User: The target is a bacterial spermatogenesis-associated protein 20-like TRX domain-containing protein, and the binder is an antibody Fv.

Target: MKIPNQLADSRSPYLLQHADNPVDWKTWSEPAFDEARDLDVPIFLSIGYSTCHWCHVMAHESFENEKIAAEMNDRFVNIKVDLEERPDVDRIYMAYVQSLTGSGGWPMSVWLTPDRKPFYGGTYFPLTTVAGG

Starting design: VH: EVQLQESGPSLVKPSQTLSLTCSVTGDSITNGAWSWIRKFPGNKLEYMGYISYSGTTYYHPSLKSRISITRDTSKNQHYLQLSSVTTEDTATYYCANFSLEYWGEGTLVTVSA VL: DIVLTQSPATLSVTPGDSVSLSCRASQSVITDLHWYQQKSHESPRLLIKYAKYLESGIPSRFSGSGSGTDFTLSINSVETEDFGMYFCQQSRSRLLTFGGGTKLEIK

Predicted structure:
């Protein structure tokens, strides 16, 4: 049964494309951070944009996969960001990924503490094993 | 600003199909998911279901055999149909966005012989 | 189904009083609990989302607190326009449910 996640109210074409993912995507918001704190789990942050080819490939491989999504929903608060809506968020975490890996790009995957401090990340990831912190 | 307006008959006979229209202005209905809610006499609210931006639907389990939510993107409208109604379906019917942040004005539908 | 139980069913107050309305969930909703006001002949109006975040345009005399199963809507110094019905609603389950409501009425 397909049940939309929180992105179903978004005005972003990119976020709407992921509203039917089995991943329980939330927006970049204080309530999402509160949930991560209350559950004491990391945040998985995914950043992309609507015409990003590799963002759609990653969604097909990982975020549309029921088994991967169930693991992600169990272990993380999952937040999806459209860089066109939040270039400020994109800039902060792209700087981290560049410092960590020596390169940047999209899709970007970053794992955060509930206080939004990054501790792992990269660009394109096949999420066959969900990393956590 | 997104605005929603319900329309349809205010009186429906038992065993007939209740049909309502939600007209949306200020946004395209392909930019989100849209919900139907009803409020019974006695102030009981019931979430009825939604239609997603892609056209997929979710229905309250107790209504699943009788409810249909559809849309016409060219008219920017979505529709509620509830079949085989009884007097217990008398309620004020609302449309709203998925997260129930924006509500229509509501329309009272009375089911009476 | 997640059942939300609101208490009291009716609360009679004089303008200027401060009040608290309770909403209790049958299982944890974490912070996915929202509060609505509905005045006679009006549609529900979202007051507070995610337990404590006040919607834009809602007076600061409204506040929310709680997490898990126990939630409170507080109104500091009730004004005459505040009388009406108040509902809680959870979004933790995708089958959204509402509380039975609390009627706030003039004493």

How does the antibody sit?

Advisor: All structures and binding effects here are computed predictions rather than measurements. Numbering is sequential along each chain, with H: for heavy, L: for light and no prefix for the target.

The heavy chain covers the target's N-terminal region. H:Phe98 rests against Pro4, Ala8 and Asp9, while H:Asn97 and H:Ser99 hydrogen-bond to Asp9. CDR-H2 reaches Leu16 and Asp20. The light chain faces an acidic helix spanning Glu30 to Leu39, and L:Arg94 reaches Ile3 and Asp24.

User: What does the replacement H:S99D do?

Advisor: It is predicted to destabilize the complex. Serine hydrogen-bonds to Asp9 through both backbone and side chain. With aspartate, no reliable pose emerges, plausibly because a hydroxyl donor gives way to a carboxylate that repels Asp9. The starting design remains the incumbent, the best so far.

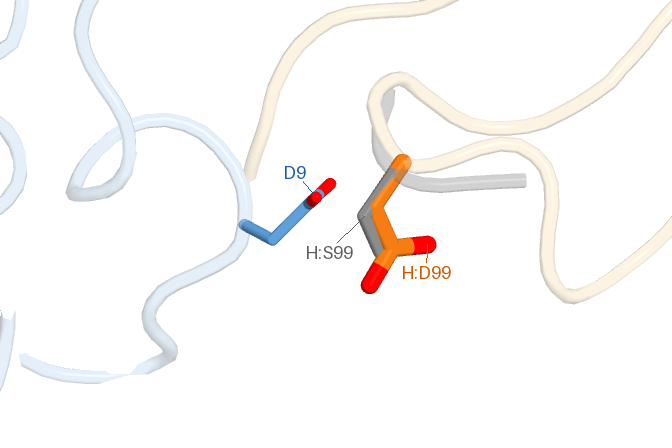
H:S99D beside Asp9, with the old side chain gray, the new one orange and the target blue. These views use one predicted model apiece and draw its polar contacts as dashes; only those that persist from model to model count as bonds in the text.

User: What about H:S52V, H:T56G, H:F98N and L:R94Y together?

Advisor: The predicted effect is strongly negative. H:Ser52 and H:Thr56 only graze the target, but the other replacements remove the ring lying over Pro4, Ala8 and Asp9 and the charge that pairs with Asp24. Those losses may matter most, though the new pose is too uncertain to assign blame.

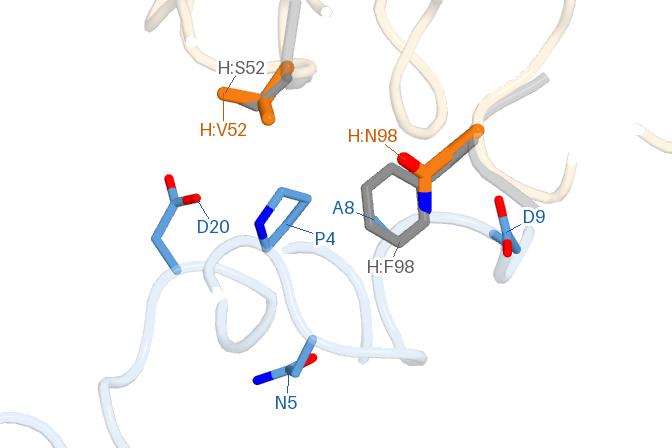
H:F98N and H:S52V with Pro4, Ala8, Asp9 and Asp20.

User: And H:T57S with L:T31F?

Advisor: That pair is far inferior by the score. H:Thr57 merely brushes Lys2, and L:Thr31 brushes Pro31 and Asp38, so the old contacts explain little. A bulky nonpolar ring may suit the acidic helix poorly, but there is no dependable pose to confirm it.

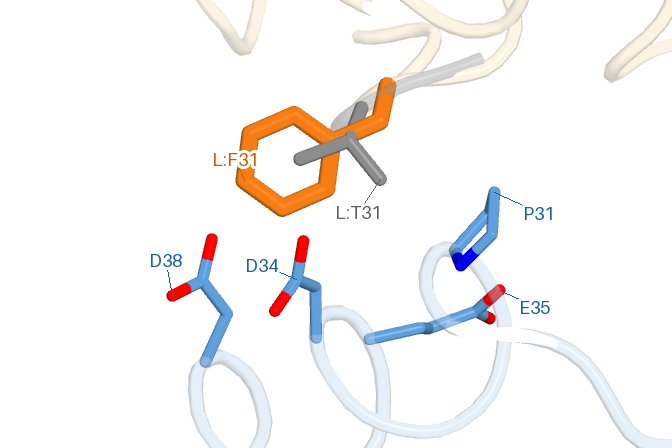
L:T31F near Pro31, Asp34, Glu35 and Asp38.

User: Suppose a step combines H:T56D, H:F98Y, H:S99D and L:D32N.

Advisor: It is predicted to be very harmful, and the binder cannot be placed with confidence. L:D32N removes a negative charge near Glu35, but H:T56D adds one near Asp20, and H:S99D already fares badly alone. The tyrosine's own effect cannot be separated out.

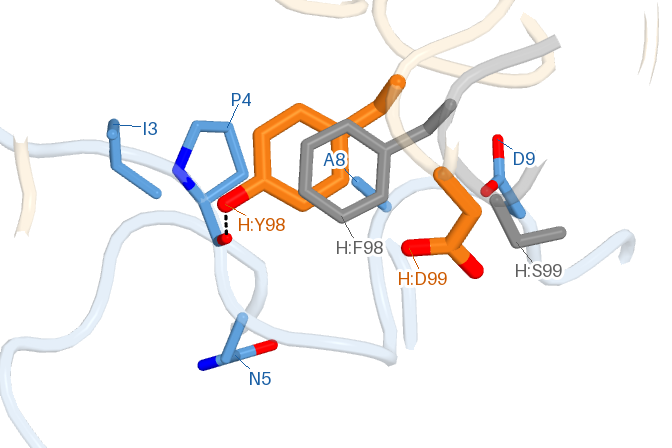
H:F98Y and H:S99D with Pro4, Asn5, Ala8 and Asp9.

User: How does H:W34L fare?

Advisor: It is predicted to stabilize the complex and becomes the incumbent. Neither side chain has a lasting contact with the target, so the effect is presumably indirect, perhaps through the seating of CDR-H1. H:Asn31 gains a hydrogen bond to the Ser10 backbone. H:Ala33 loses its backbone bond to Ala8, and H:Tyr50 lets go of Lys2 and Ile3. These contacts alone do not explain the gain.

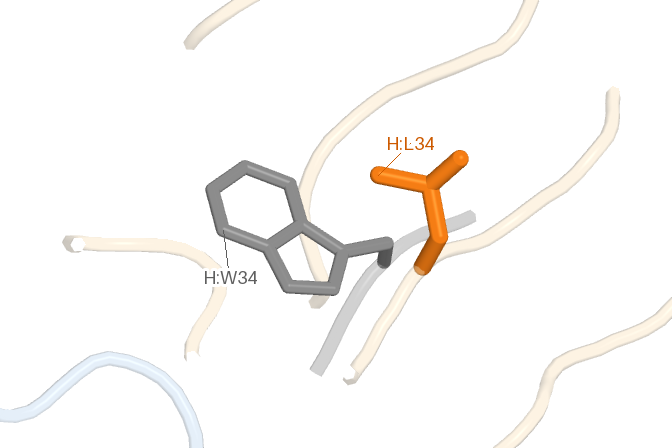
H:W34L, with no target residue close enough to be drawn.

User: What happens with H:A33T and L:T31R?

Advisor: The predicted effect is positive, and both carry forward. Where L:Thr31 only skims Asp38, arginine lies against it and forms a salt bridge, a natural match for an acidic helix. H:Thr33 just reaches Ala8, which the alanine no longer holds, while H:Tyr58 slips off Met1. The salt bridge is the likelier contributor, but neither replacement is tested alone.

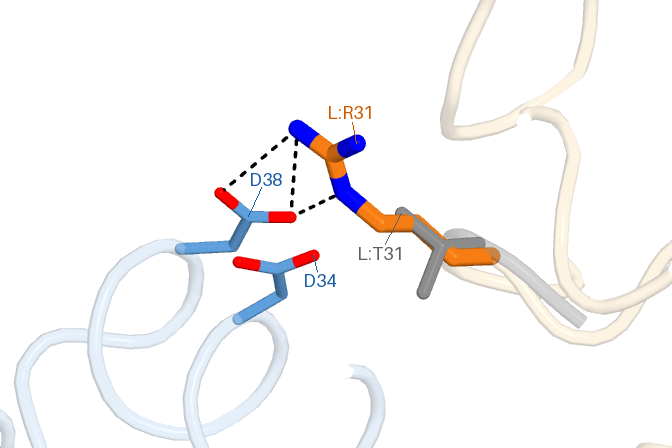
L:T31R with Asp34 and Asp38.

User: How do H:F98H and L:I30T compare with that incumbent?

Advisor: They are inferior by the score. Histidine adds a hydrogen bond to the Pro4 backbone and keeps the backbone bond to Asp9, but no longer packs against Asp9. The smaller, more polar threonine loses isoleucine's contacts with Glu35 and Leu39. Reduced packing at both sites may outweigh the new bond.

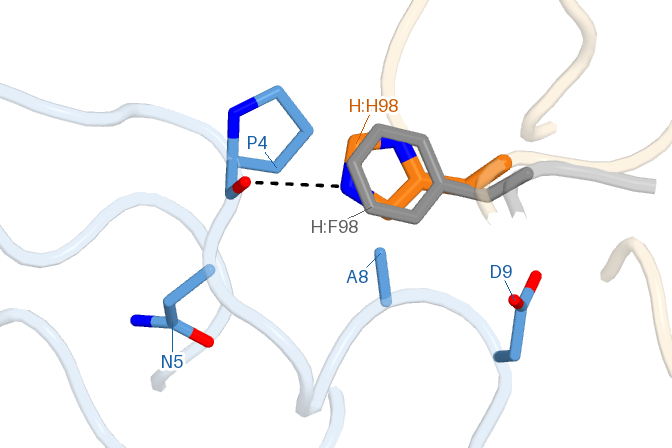
H:F98H with Pro4, Asn5, Ala8 and Asp9.

User: What about H:N31S alone?

Advisor: It is predicted to be harmless, with no real gain, so the incumbent stays. Asparagine leans on Leu16, while the shorter serine makes no stable contact. That contact seems to contribute little in this design.

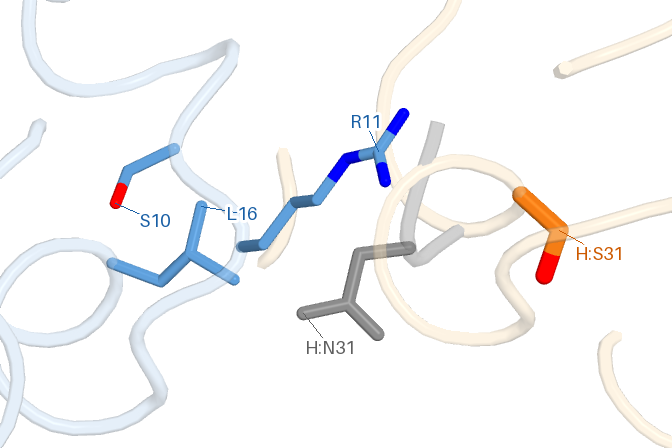
H:N31S near Ser10, Arg11 and Leu16.

User: And L:R92K?

Advisor: This replacement is predicted to be harmful. Arginine forms a salt bridge with Glu35 despite lying near the positive Lys26. Lysine keeps the charge but holds no steady contact, and H:Tyr58 returning to Met1 does not compensate. Arginine's longer reach and broad guanidinium group probably make the bridge possible.

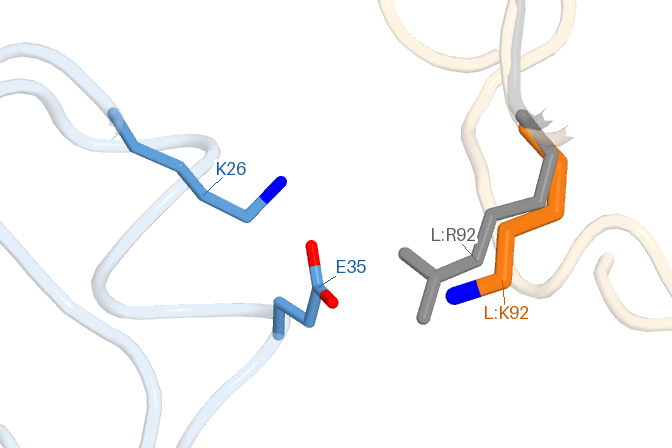
L:R92K with Lys26 and Glu35.

User: What comes of H:I29M, H:Y50F, H:Y58L and L:Y53F?

Advisor: Together they are predicted to destabilize the complex. H:Met29 loses isoleucine's contact with Arg11. H:Leu58 gives up tyrosine's hydrogen bond to the Lys2 backbone and its packing along Lys2, Ile3 and Pro4. H:Phe50 still meets Pro4. L:Phe53 lies against Glu30, Pro31 and Asp34 but lacks the hydroxyl that bonds to Asp34. Although L:Arg31 gains a salt bridge to Asp34, the scattered losses appear to dominate.

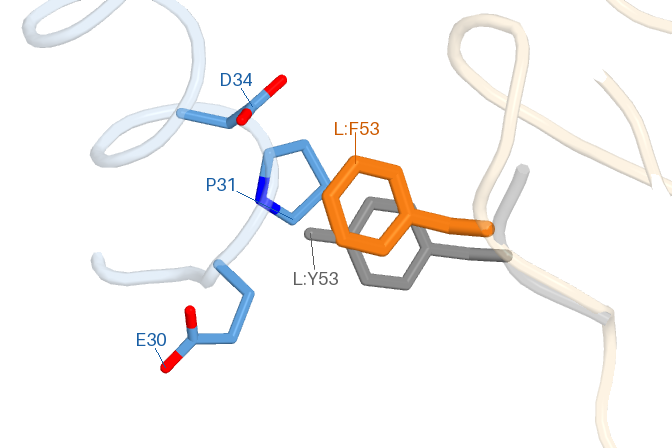
L:Y53F with Glu30, Pro31 and Asp34.

User: What about H:Y50L, H:Y53K, H:F98Y and L:I30L?

Advisor: This step is superior by the score, and all four enter the incumbent. H:Tyr98 keeps phenylalanine's packing, extends it to Asn5 and Gln6, and hydrogen-bonds to the Pro4 backbone, though the backbone bond to Asp9 goes. The leucines preserve existing contacts, H:Leu50 with Pro4 and L:Leu30 with Glu35 and Leu39. H:Lys53 leaves Leu16 and only grazes Asp20.

Elsewhere, H:Thr33 settles onto Ala8, H:Ser52 meets Pro4, and the L:Ser91 backbone bonds to Lys2. L:Arg92 moves clear of Lys26, while the L:Tyr50 bond to Gln6 and the L:Lys52 bridge to Asp34 disappear. The wider coverage by H:Tyr98 is a plausible source of the gain, but the credit belongs to the group.

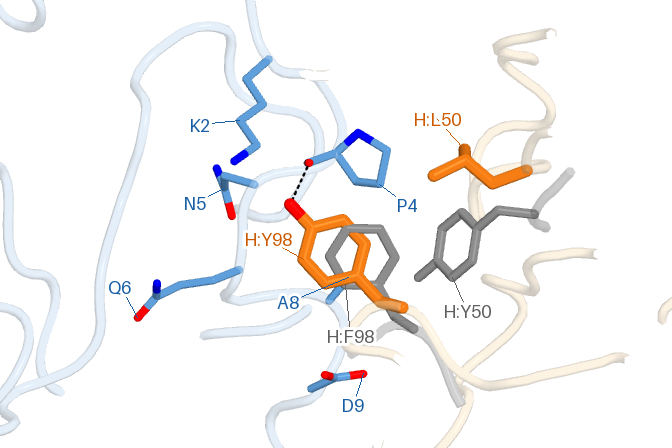
H:F98Y and H:Y50L with Pro4, Asn5, Gln6, Ala8 and Asp9.

User: How do H:N31S, H:T33A, H:L50Y and L:R31S fare together?

Advisor: They are predicted to destabilize the complex greatly. L:Ser31 loses arginine's bridge to Asp38 and its packing against Asp34. H:Ser31 drops asparagine's bond to the Ala8 backbone and its contact with Leu16, and H:Ala33 hardly reaches Ala8. H:Tyr50 keeps Pro4 and bonds to the Ile3 backbone, but H:Ser52 leaves Pro4 and H:Tyr98 withdraws from Asn5 and Gln6. Restored contacts with Leu16, Gln6 and Asp34 fall short, probably because both chains lose their hold at once.

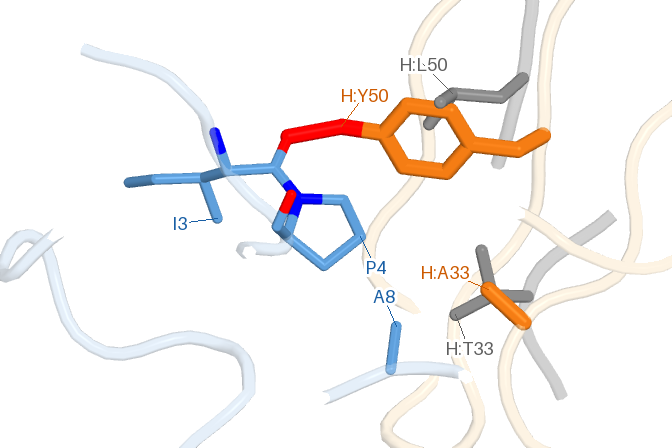
H:L50Y and H:T33A with Ile3, Pro4 and Ala8.

User: What do L:L30P and L:R94K do?

Advisor: Their predicted effect is sharply negative. Proline gives up leucine's packing against Glu35 and scarcely touches Leu39, and its rigid ring may reshape CDR-L1. Lysine lies against Ile3 but loses arginine's hydrogen bonds to the Met1 and Ile3 backbone. The bonds from H:Ser52 to Asp20 and L:Ser91 to Lys2 also vanish, although H:Tyr58 gains contact with Ile3.

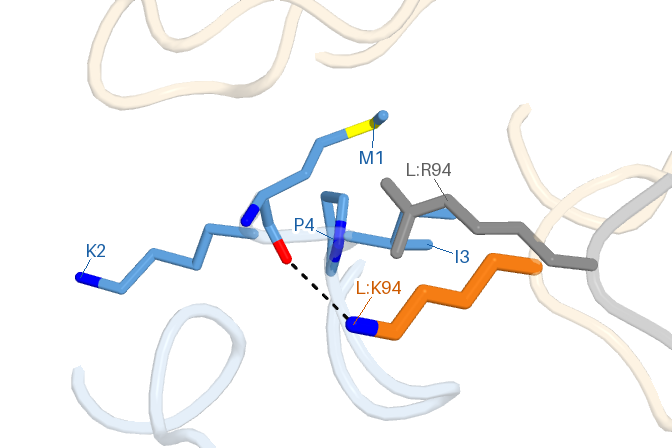
L:R94K with Met1, Lys2, Ile3 and Pro4.

User: And H:S99R?

Advisor: It is far inferior by the score and yields no trustworthy pose. Arginine might seem a good partner for Asp9, but serine already bonds to it at close range. With aspartate also faring badly, the position seems to need a small hydrogen-bond donor more than either charge.

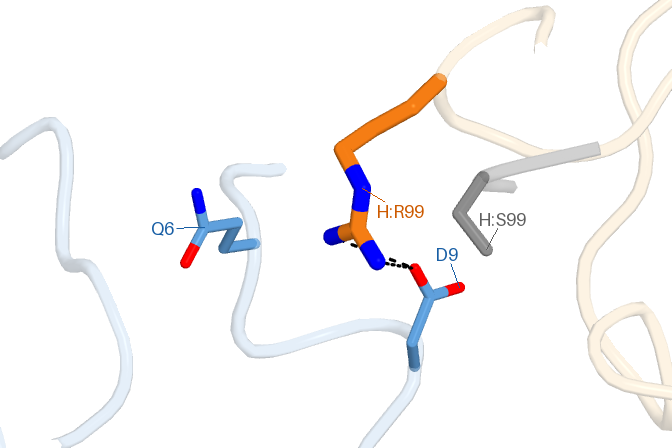
H:S99R near Gln6 and Asp9.

User: What about H:S54A with L:R94K?

Advisor: The predicted effect is about neutral, and the incumbent is unchanged. Alanine loses serine's backbone and side-chain bonds to Asp20, while lysine loses arginine's bonds and only brushes Met1. These bonds seem dispensable, perhaps because water can replace them. That also points to proline as the main problem in the L:L30P and L:R94K pair.

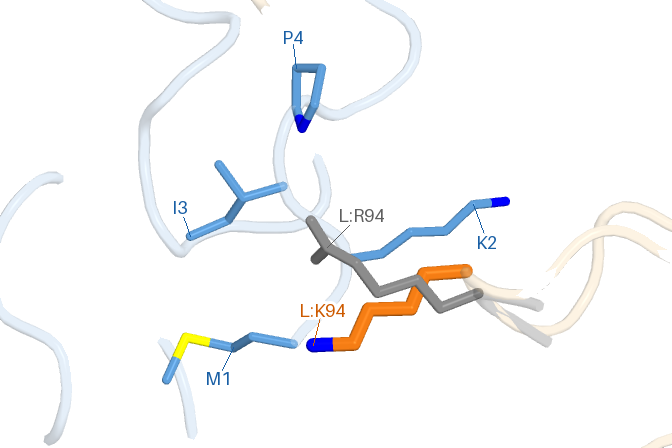
L:R94K beside the target's Met1, Lys2, Ile3 and Pro4.

User: What does H:S99P do?

Advisor: It is predicted to be highly harmful. Proline touches Asp9 but has neither a hydroxyl nor a backbone NH, so serine's hydrogen bonds are gone. H:Glu101 now lies unfavorably near Asp9, and contacts with Ala8, Pro4 and Asn5 are lost from H:Thr33, H:Ser52 and H:Tyr98, respectively. H:Tyr58 gains Met1 and Ile3, evidently too little to compensate.

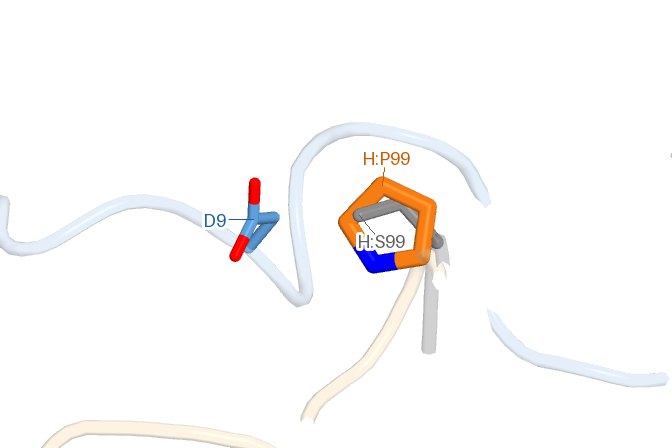
H:S99P beside Asp9.

User: Which design is best overall?

Advisor: The incumbent carrying H:A33T, H:W34L, H:Y50L, H:Y53K, H:F98Y, L:I30L and L:T31R is far superior to the start by the score, and its predicted interface is confident.

Final design: VH: EVQLQESGPSLVKPSQTLSLTCSVTGDSITNGTLSWIRKFPGNKLEYMGLISKSGTTYYHPSLKSRISITRDTSKNQHYLQLSSVTTEDTATYYCANYSLEYWGEGTLVTVSA VL: DIVLTQSPATLSVTPGDSVSLSCRASQSVLRDLHWYQQKSHESPRLLIKYAKYLESGIPSRFSGSGSGTDFTLSINSVETEDFGMYFCQQSRSRLLTFGGGTKLEIK

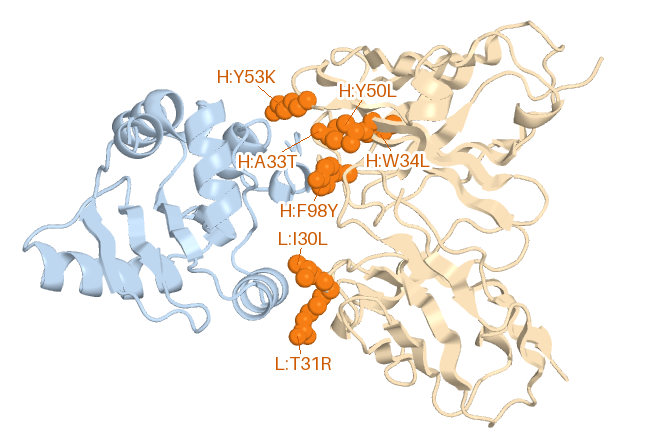
The whole final complex, with the target pale blue, the binder pale orange and side chains that differ from the start as orange spheres.

User: What does this target want from a binder?

Advisor: The predictions favor close hydrogen bonding to Asp9 from H:Asn97 and H:Ser99. Beside them, they favor a large aromatic at H:98, with tyrosine covering the stretch from Pro4 to Asp9, supported by H:Thr33 on Ala8 and H:Leu50 on Pro4. Leucine is preferred to tryptophan at H:34, apparently for indirect reasons.

Along the acidic helix, they favor arginine at L:31 for Asp38 and at L:92 for Glu35, a branched hydrophobic residue at L:30 for Leu39, and L:Tyr53 bonding to Asp34. H:31, H:54 and L:94 look more tolerant. The clearest things to avoid are aspartate, arginine or proline at H:99 and lysine at L:92. On evidence from combined replacements, the predictions also disfavor smaller polar residues at H:98, threonine or proline at L:30, and phenylalanine or serine at L:31.